The target is a transporter-associated domain-containing protein from an unclassified Chloroflexota bacterium, and the sequence may cover just one domain.

Target sequence: MQFDGQLRIEEVNEKLGIHLTESGDYETIAGFILYALHHIPKEGEQFRTDNVRITVTRMEGPKIEKVLITRL

The binder is a nanobody, starting from this sequence: EVQLVESGGGLVQPGGSLRLSCAASGRLSDKYFYAWFRQAPGQEREFVAGINGALNATLYADSVRGRFTNSRDNSKNTLYLQMNSLRAEDTAVYYCAAADLRGKDSSLDPDSYEYWGQGTLVTVSS

Backbone model:
């Protein structure tokens, strides 16, 4: 399922029925990804957490615009 | 201070497998980002795989994705890198490293890592 990078983590969790870690250190799925990777991703970069794979599908400069979340 | 000791390197044929271990002194802290780097002769250290301790997130360099799996076992204070389908170009000294990267975006840069193991040699050759 594809999401706007600015969508809040709580909303992503609700829409997918998943439990990505919520934290005061980030509010959006883009913020979660930057916190998880500790680098600005390239388009197409992916990682795994919990039972999902997250793929950054669109970048605008350093900004994460679109992401794909796939249940594993 | 965290001390890291790699083990499990050796000589293996192409297509083979090895599992590297990185034993940490004391507990594996969730505040650290843990990474495996490798360095072939005449090359710079290259990021291979990482684990964000706070999120249990795992990531891989494109060159090893699908072939390598990194993990940690907190009960043994040990990180693992399972390397499958090895190729000659995987020949390198493999290092584990750790750093507190909070507030930083430098996980791919070896100069950002505070703690390093001594390295373990992996040779993939016929």
């Amino acid at each position: 399922m594809q999401f706007d990078g600015q969508l809040r983590i709580e909303e992503v969790n609700e829409k997918l029925g998943i439990h990505l870690t919520e934290s005061g250190d980030y509010e959006t799925i883009a913020g979660f990804i930057l916190y998880a990777l500790h680098h600005i991703p390239k388009e197409g970069e992916q990682f795994r957490t919990d039972n999902v794979r997250i793929t950054v599908t669109r970048m605008e400069g350093p900004k994460i615009e679109k992401v794909l979340i796939t249940r594993l | 201070e965290v001390q890291l000791v790699e083990s499990g390197g050796g000589l293996v044929q192409p297509g083979g497998s090895l599992r590297l271990s990185c034993a940490a002194s004391g507990r594996l802290s969730d505040k650290y980002f843990y990474a495996w780097f490798r360095q072939a002769p005449g090359q710079e250290r290259e990021f291979v795989a990482g684990i964000n301790g706070a999120l249990n997130a795992t990531l891989y360099a494109d060159s090893v994705r699908g072939r390598f799996t990194n993990s940690r076992d907190n009960s043994k204070n040990t990180l693992y890198l399972q390397m499958n389908s090895l190729r000659a170009e995987d020949t390198a000294v493999y290092y584990c490293a750790a750093a507190d990267l909070r507030g930083k975006d430098s996980s791919l840069d070896p100069d950002s890592y505070e703690y390093w193991g001594q390295g373990t040699l992996v040779t993939v050759s016929s």

The site on the target spans helix residues F32 and Y35 to L37, strand residues Q46 to T49, and loop residues including T21, D25, H38, H39 and D50. The nanobody meets it mainly through its CDR2 and CDR3 loops. Numbering runs sequentially along each chain, with no antibody scheme. All structures and binding effects here are computed, not measured. Each variant is built on and compared with the working design, the best so far, and mutations are always in the binder.

## Variant 1: positions 58, 101 and 104

Problem: What happens with T58E in CDR2 plus L101A and K104S in CDR3?

Solution: The variant underperforms in silico. E58 keeps the backbone hydrogen bond with target R48, but A101 no longer packs against target H38 and S104 loses its backbone bond there. Binder S106 and S107 also give up bonds to H38. A looser hold on that histidine is the likely cost, though no single mutation can be blamed.

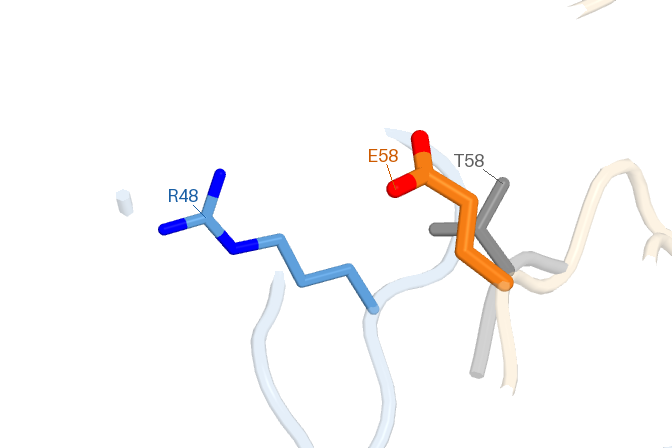
T58E beside target R48, with the old side chain gray, the new one orange and target residues blue. Here and below, any dashes link polar atoms that lie close in one sampled model; the description keeps to bonds found in a majority of the models.

## Variant 2: position 57

Problem: How does A57D in CDR2 fare?

Solution: Predicted affinity is far lower. A57 rests against target F47, whereas the aspartate variant has no reliable placement. A charged group probably cannot shed its water to sit against that aromatic ring.

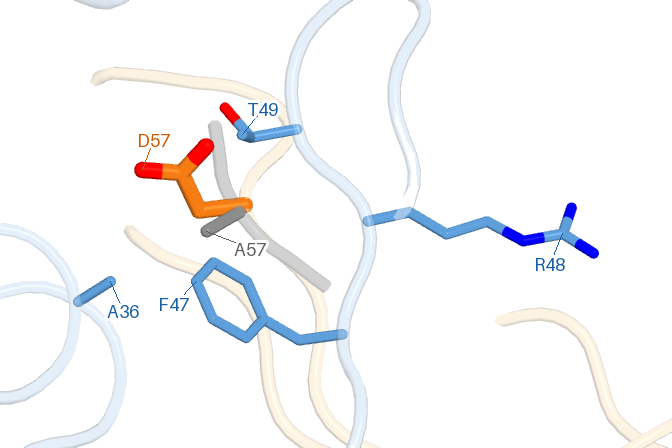
A57D laid onto the working design's pose, near target A36, F47, R48 and T49.

## Variant 3: positions 54, 58 and 59

Problem: What do A54F, T58D and L59I do together in CDR2?

Solution: The prediction is essentially unchanged. A54 only grazes target Y35, while F54 packs against it and T21. I59 keeps the leucine's contact with target L37 and adds F47, and D58 retains the backbone bond with target R48. Binder F33, L101 and K104 lose contacts with target H38, which may cancel the gains.

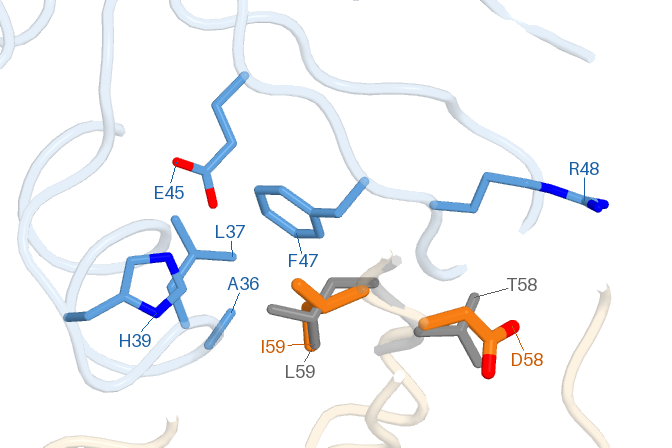
L59I and T58D near target L37, F47 and R48.

## Variant 4: position 108

Problem: What is the effect of L108E in CDR3?

Solution: This variant is predicted to bind more weakly. Both side chains lie against target H39, but the glutamate brings a negative charge close to target E45. Repulsion is the likely penalty.

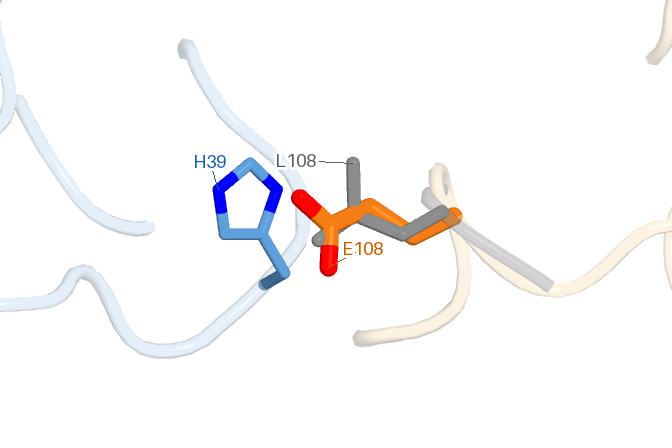
L108E beside target H39.

## Variant 5: positions 52, 102 and 105

Problem: How does N52F in CDR2 do alongside R102I and D105N in CDR3?

Solution: The trio comes out behind in the prediction. N52 hydrogen-bonds to the backbone of target Y35 and A36. F52 packs against these and H38, but its ring cannot supply those bonds. Positions 102 and 105 stay peripheral, and binder K104 loses its bond to target H38. The missing asparagine is a plausible cause, though it is not tested alone.

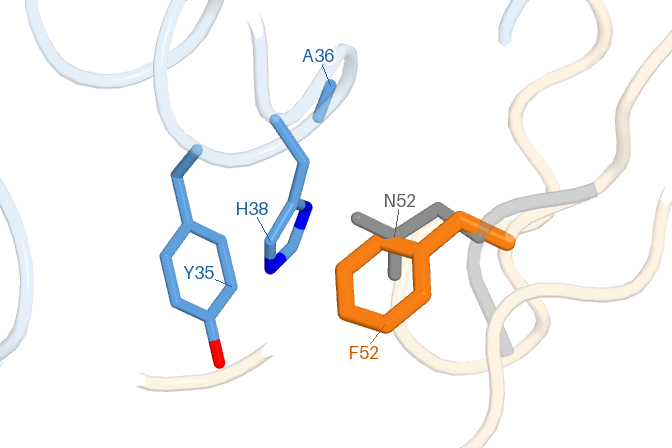
N52F among target Y35, A36 and H38.

## Variant 6: position 59

Problem: What follows from L59R in CDR2?

Solution: The variant underperforms badly in silico. L59 makes a hydrophobic contact with target L37, and with arginine the binding arrangement becomes uncertain. Since isoleucine is tolerated in variant 3, the spot appears to suit a compact nonpolar side chain over a long, charged one.

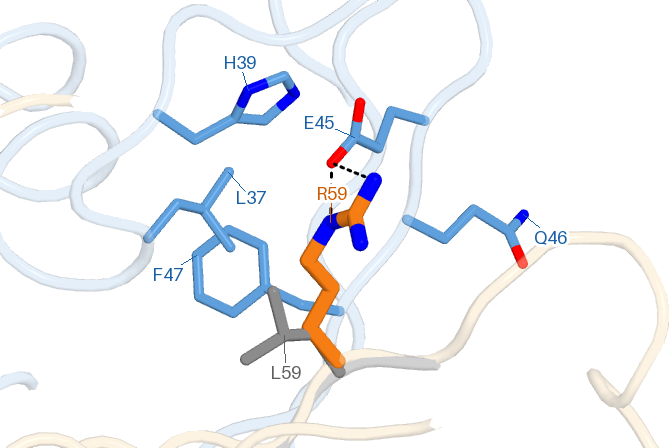
L59R near target L37, H39, E45 and F47.

## Variant 7: position 107

Problem: How does the design respond to S107M in CDR3?

Solution: It is predicted to bind much more weakly, and no trustworthy pose emerges. S107 nestles against target H38, hydrogen-bonding to the backbone of L37 and H38 and to H39. Methionine lacks the hydroxyl and probably needs more room than is available.

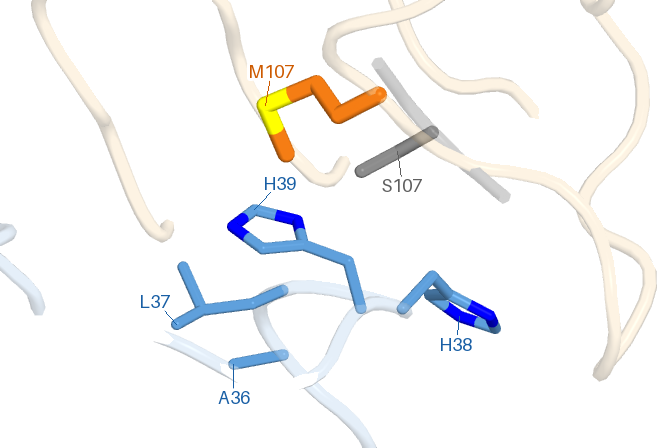
S107M beside target A36, L37, H38 and H39.

## Variant 8: position 55

Problem: What does L55F in CDR2 do?

Solution: Predicted affinity stays about level. Like leucine, phenylalanine packs against target F32, Y35 and A36 and keeps the backbone bond to T49, while trading T21 for Y26. Binder N56 gains a hydrogen bond to target D50, and binder N52 stops packing on target A36. This largely nonpolar patch seems to accept either large hydrophobic residue.

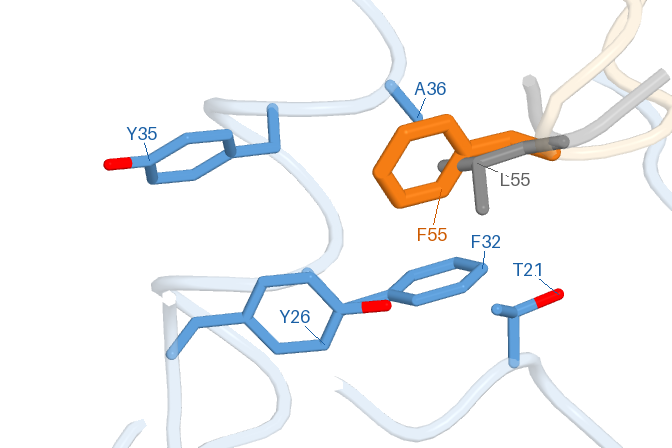
L55F among target T21, Y26, F32, Y35 and A36.

## Variant 9: position 55

Problem: What does L55G do at the same spot?

Solution: It falls far behind in the prediction, with no dependable pose. Glycine has no side chain to replace leucine's packing against target T21, F32, Y35 and A36, and it may also loosen the loop. Together with variant 8, this suggests that hydrophobic bulk here anchors the binder.

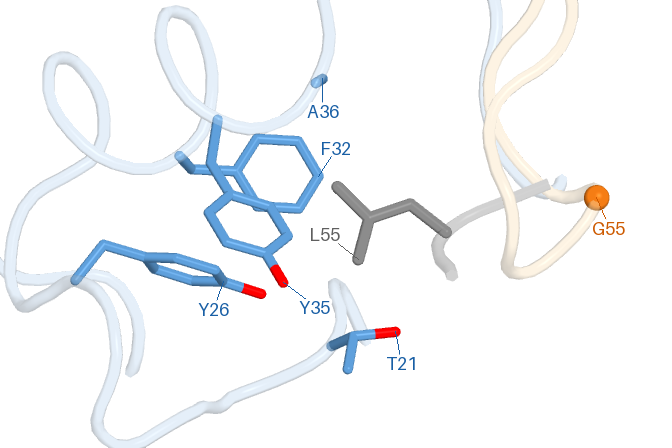
L55G laid onto the working design's pose, near target T21, F32, Y35 and A36.

## Variant 10: positions 58, 102 and 105

Problem: What comes of T58N in CDR2 with R102Y and D105N in CDR3?

Solution: Predicted affinity is lower, and the pose is uncertain. T58 bonds to target R48 through its backbone, which asparagine could also do, while R102 and D105 only brush the target around H38. These contacts do not explain the drop.

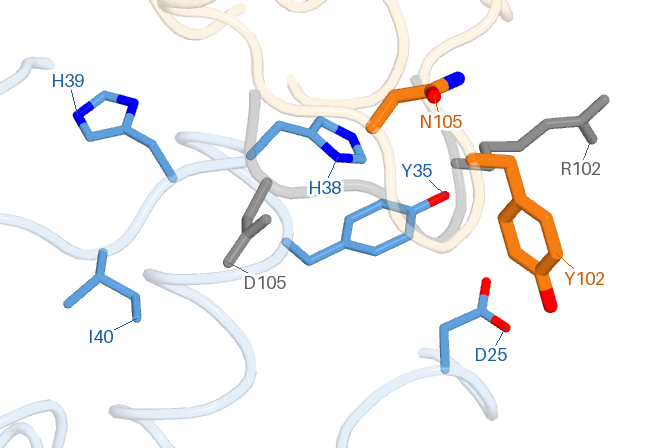
R102Y and D105N near target Y35, H38 and H39.

## Variant 11: positions 56, 57 and 102

Problem: How do N56S and A57Q in CDR2 fare with R102T in CDR3?

Solution: The variant is predicted to bind far more weakly and cannot be placed with confidence. N56 and R102 hardly meet the target, whereas A57 sits against target F47. As in variant 2, a larger polar residue at 57 is suspect, although the other mutations may contribute.

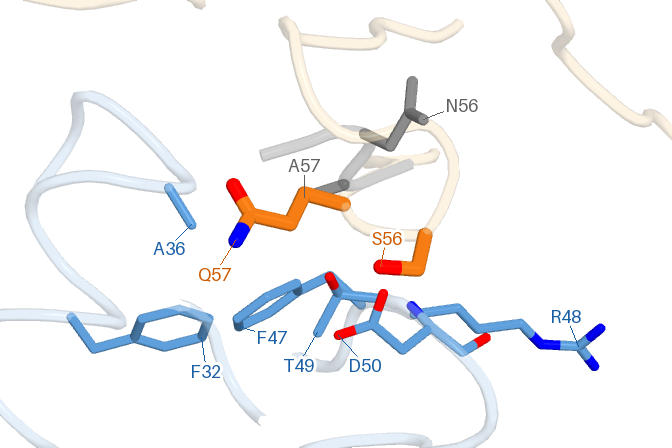
A57Q and N56S laid onto the working design's pose, near target F47, R48, T49 and D50.

## Variant 12: position 107

Problem: What happens with S107F in CDR3?

Solution: It underperforms by a wide margin in silico, without a settled pose. Like methionine, phenylalanine cannot replace the serine hydroxyl's bonding along target L37 to H39. Both results suggest a tight, polar niche.

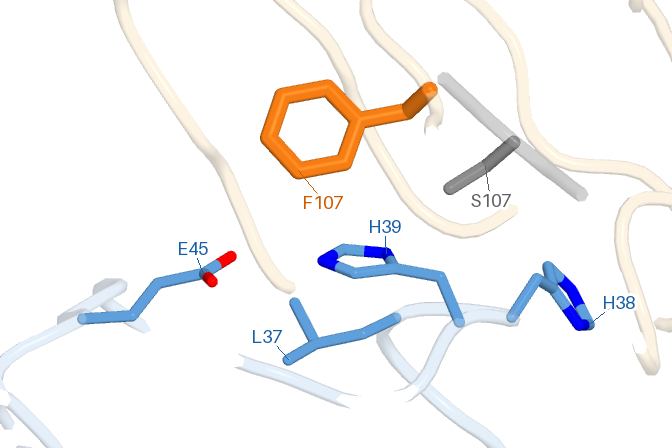
S107F near target L37, H38, H39 and E45.

## Variant 13: positions 56, 101 and 105

Problem: What is the effect of N56A in CDR2 with L101N and D105E in CDR3?

Solution: The variant comes out behind in the prediction, and its placement is doubtful. Of the replaced residues, only L101 has substantial contacts, with packing and a backbone bond to target H38. A shorter, polar asparagine may cover that ring poorly, but the mutations cannot be separated.

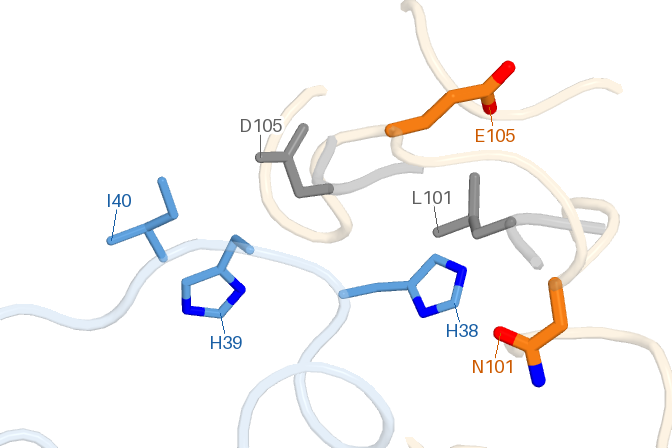
L101N and D105E near target H38, H39 and I40.

## Variant 14: position 104

Problem: How does K104L in CDR3 fare?

Solution: It outperforms the working design in silico and takes its place. K104 offers target H38 a backbone hydrogen bond, whereas L104 packs against it. Binder F33, S106 and S107 each lose a contact with H38, so nonpolar cover for the histidine ring apparently outweighs those losses.

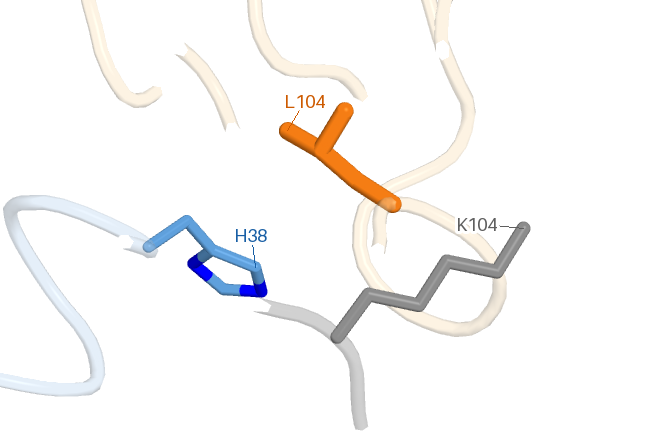
K104L beside target H38, with the K104 binder laid onto the variant's pose.

## Variant 15: positions 54, 55 and 104

Problem: What do A54G and L55G in CDR2 do together with L104K in CDR3?

Solution: Predicted affinity is much lower, with no credible pose. The variant gives up L55's packing around target F32 and Y35 and L104's against target H38, while A54 has little contact to lose. The result agrees with variants 9 and 14, which test positions 55 and 104 singly.

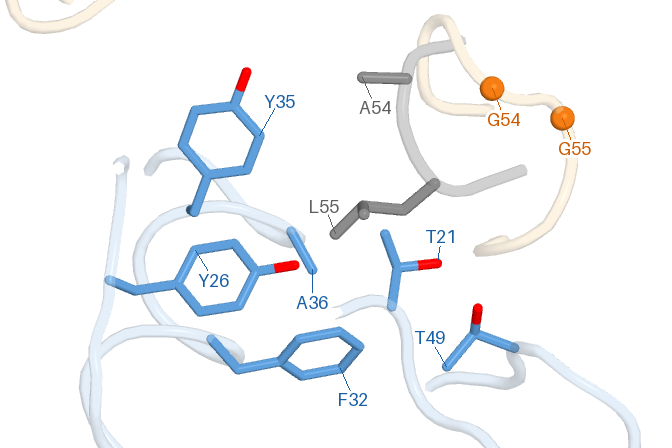
L55G and A54G laid onto the working design's pose, near target F32, Y35, A36 and T49.

## Variant 16: positions 56, 101 and 106

Problem: What comes of N56R in CDR2 with L101R and S106G in CDR3?

Solution: The prediction is about even, and the working design stays. Unlike the peripheral N56, R56 forms a salt bridge with target D50 and a backbone bond to T49. R101 still packs against target H38 but loses its backbone bond, while G106 gains one there. Other contacts shift both ways, so an added salt bridge need not bring a net gain.

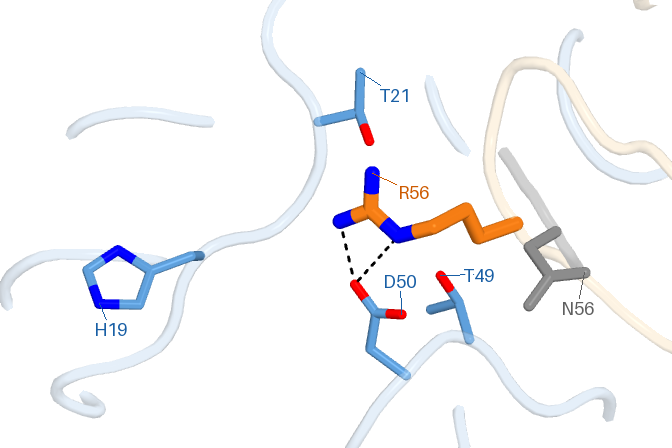
N56R near target H19, T21, T49 and D50.

## Variant 17: positions 54, 58 and 106

Problem: How do A54K and T58I in CDR2 fare with S106N in CDR3?

Solution: The variant is predicted to bind more tightly, and all three mutations carry forward. Where A54 only grazes target Y35, K54 packs along it, hydrogen-bonds to S23 and forms a salt bridge with D25. I58 keeps the backbone bond with target R48, and position 106 stays marginal. Lysine's long stem and charged tip suit this corner, but its contribution is not isolated.

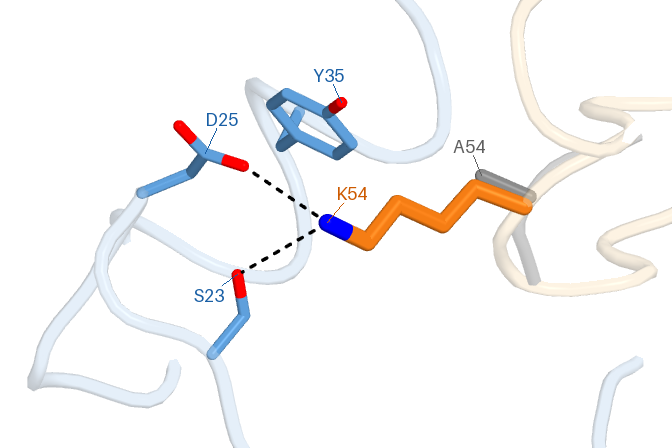
A54K beside target S23, D25 and Y35.

## Variant 18: positions 53, 103 and 105

Problem: What happens with G53A in CDR2 plus G103T and D105K in CDR3?

Solution: The variant comes out ahead in the prediction and becomes the working design. Positions 53 and 103 make no lasting target contact before or after, and 105 still only brushes target H38. Contacts do not explain the gain, though replacing glycines might steady the loops.

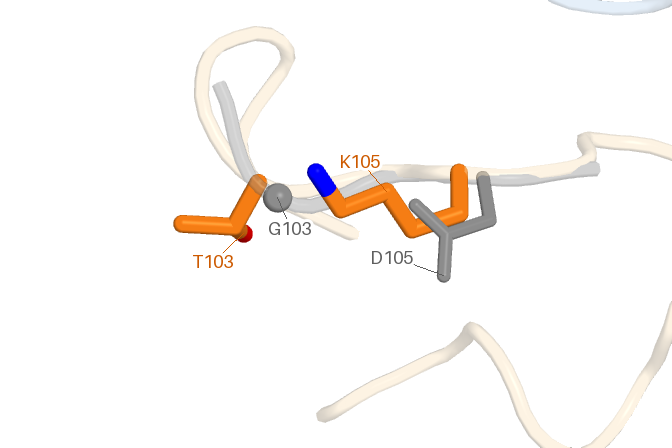
D105K and G103T, with no target residue close enough to be drawn.

## What the target wants

The best design overall is variant 18, which carries G53A, A54K, T58I, G103T, K104L, D105K and S106N. It is predicted to bind far more tightly than the start, with a confidently modelled interface.

Final sequence: EVQLVESGGGLVQPGGSLRLSCAASGRLSDKYFYAWFRQAPGQEREFVAGINAKLNAILYADSVRGRFTNSRDNSKNTLYLQMNSLRAEDTAVYYCAAADLRTLKNSLDPDSYEYWGQGTLVTVSS

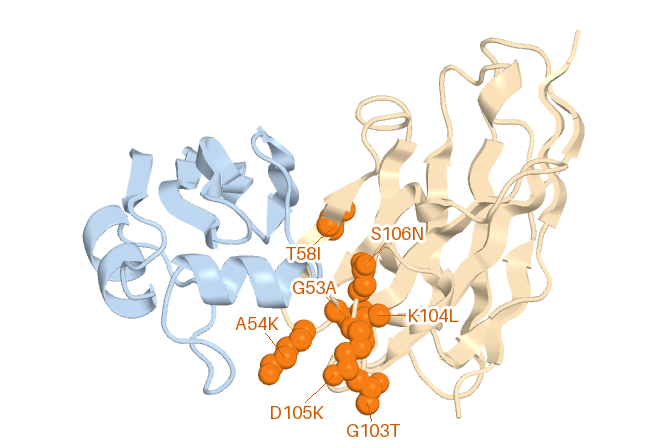
The final complex, with the target pale blue, the binder pale orange and side chains that differ from the start as orange spheres.

In CDR2, the predictions favor a large hydrophobic residue at 55 against target F32, Y35 and A36, a small nonpolar one at 57 against F47, and leucine or isoleucine at 59 against L37. With less certainty, they favor asparagine at 52 for the target's helix backbone and lysine at 54 for its D25. Position 58 bonds to target R48 through its backbone and keeps that bond with varied side chains.

In CDR3, they favor a small hydrogen-bonding serine at 107, leucine at 104 against target H38, and leucine at 108 against H39. Position 101 seems to need a side chain long enough to pack on H38. The predictions argue against glycine at 55, aspartate or probably any larger polar residue at 57, arginine at 59, bulky hydrophobic residues at 107, and a negative charge at 108 near target E45.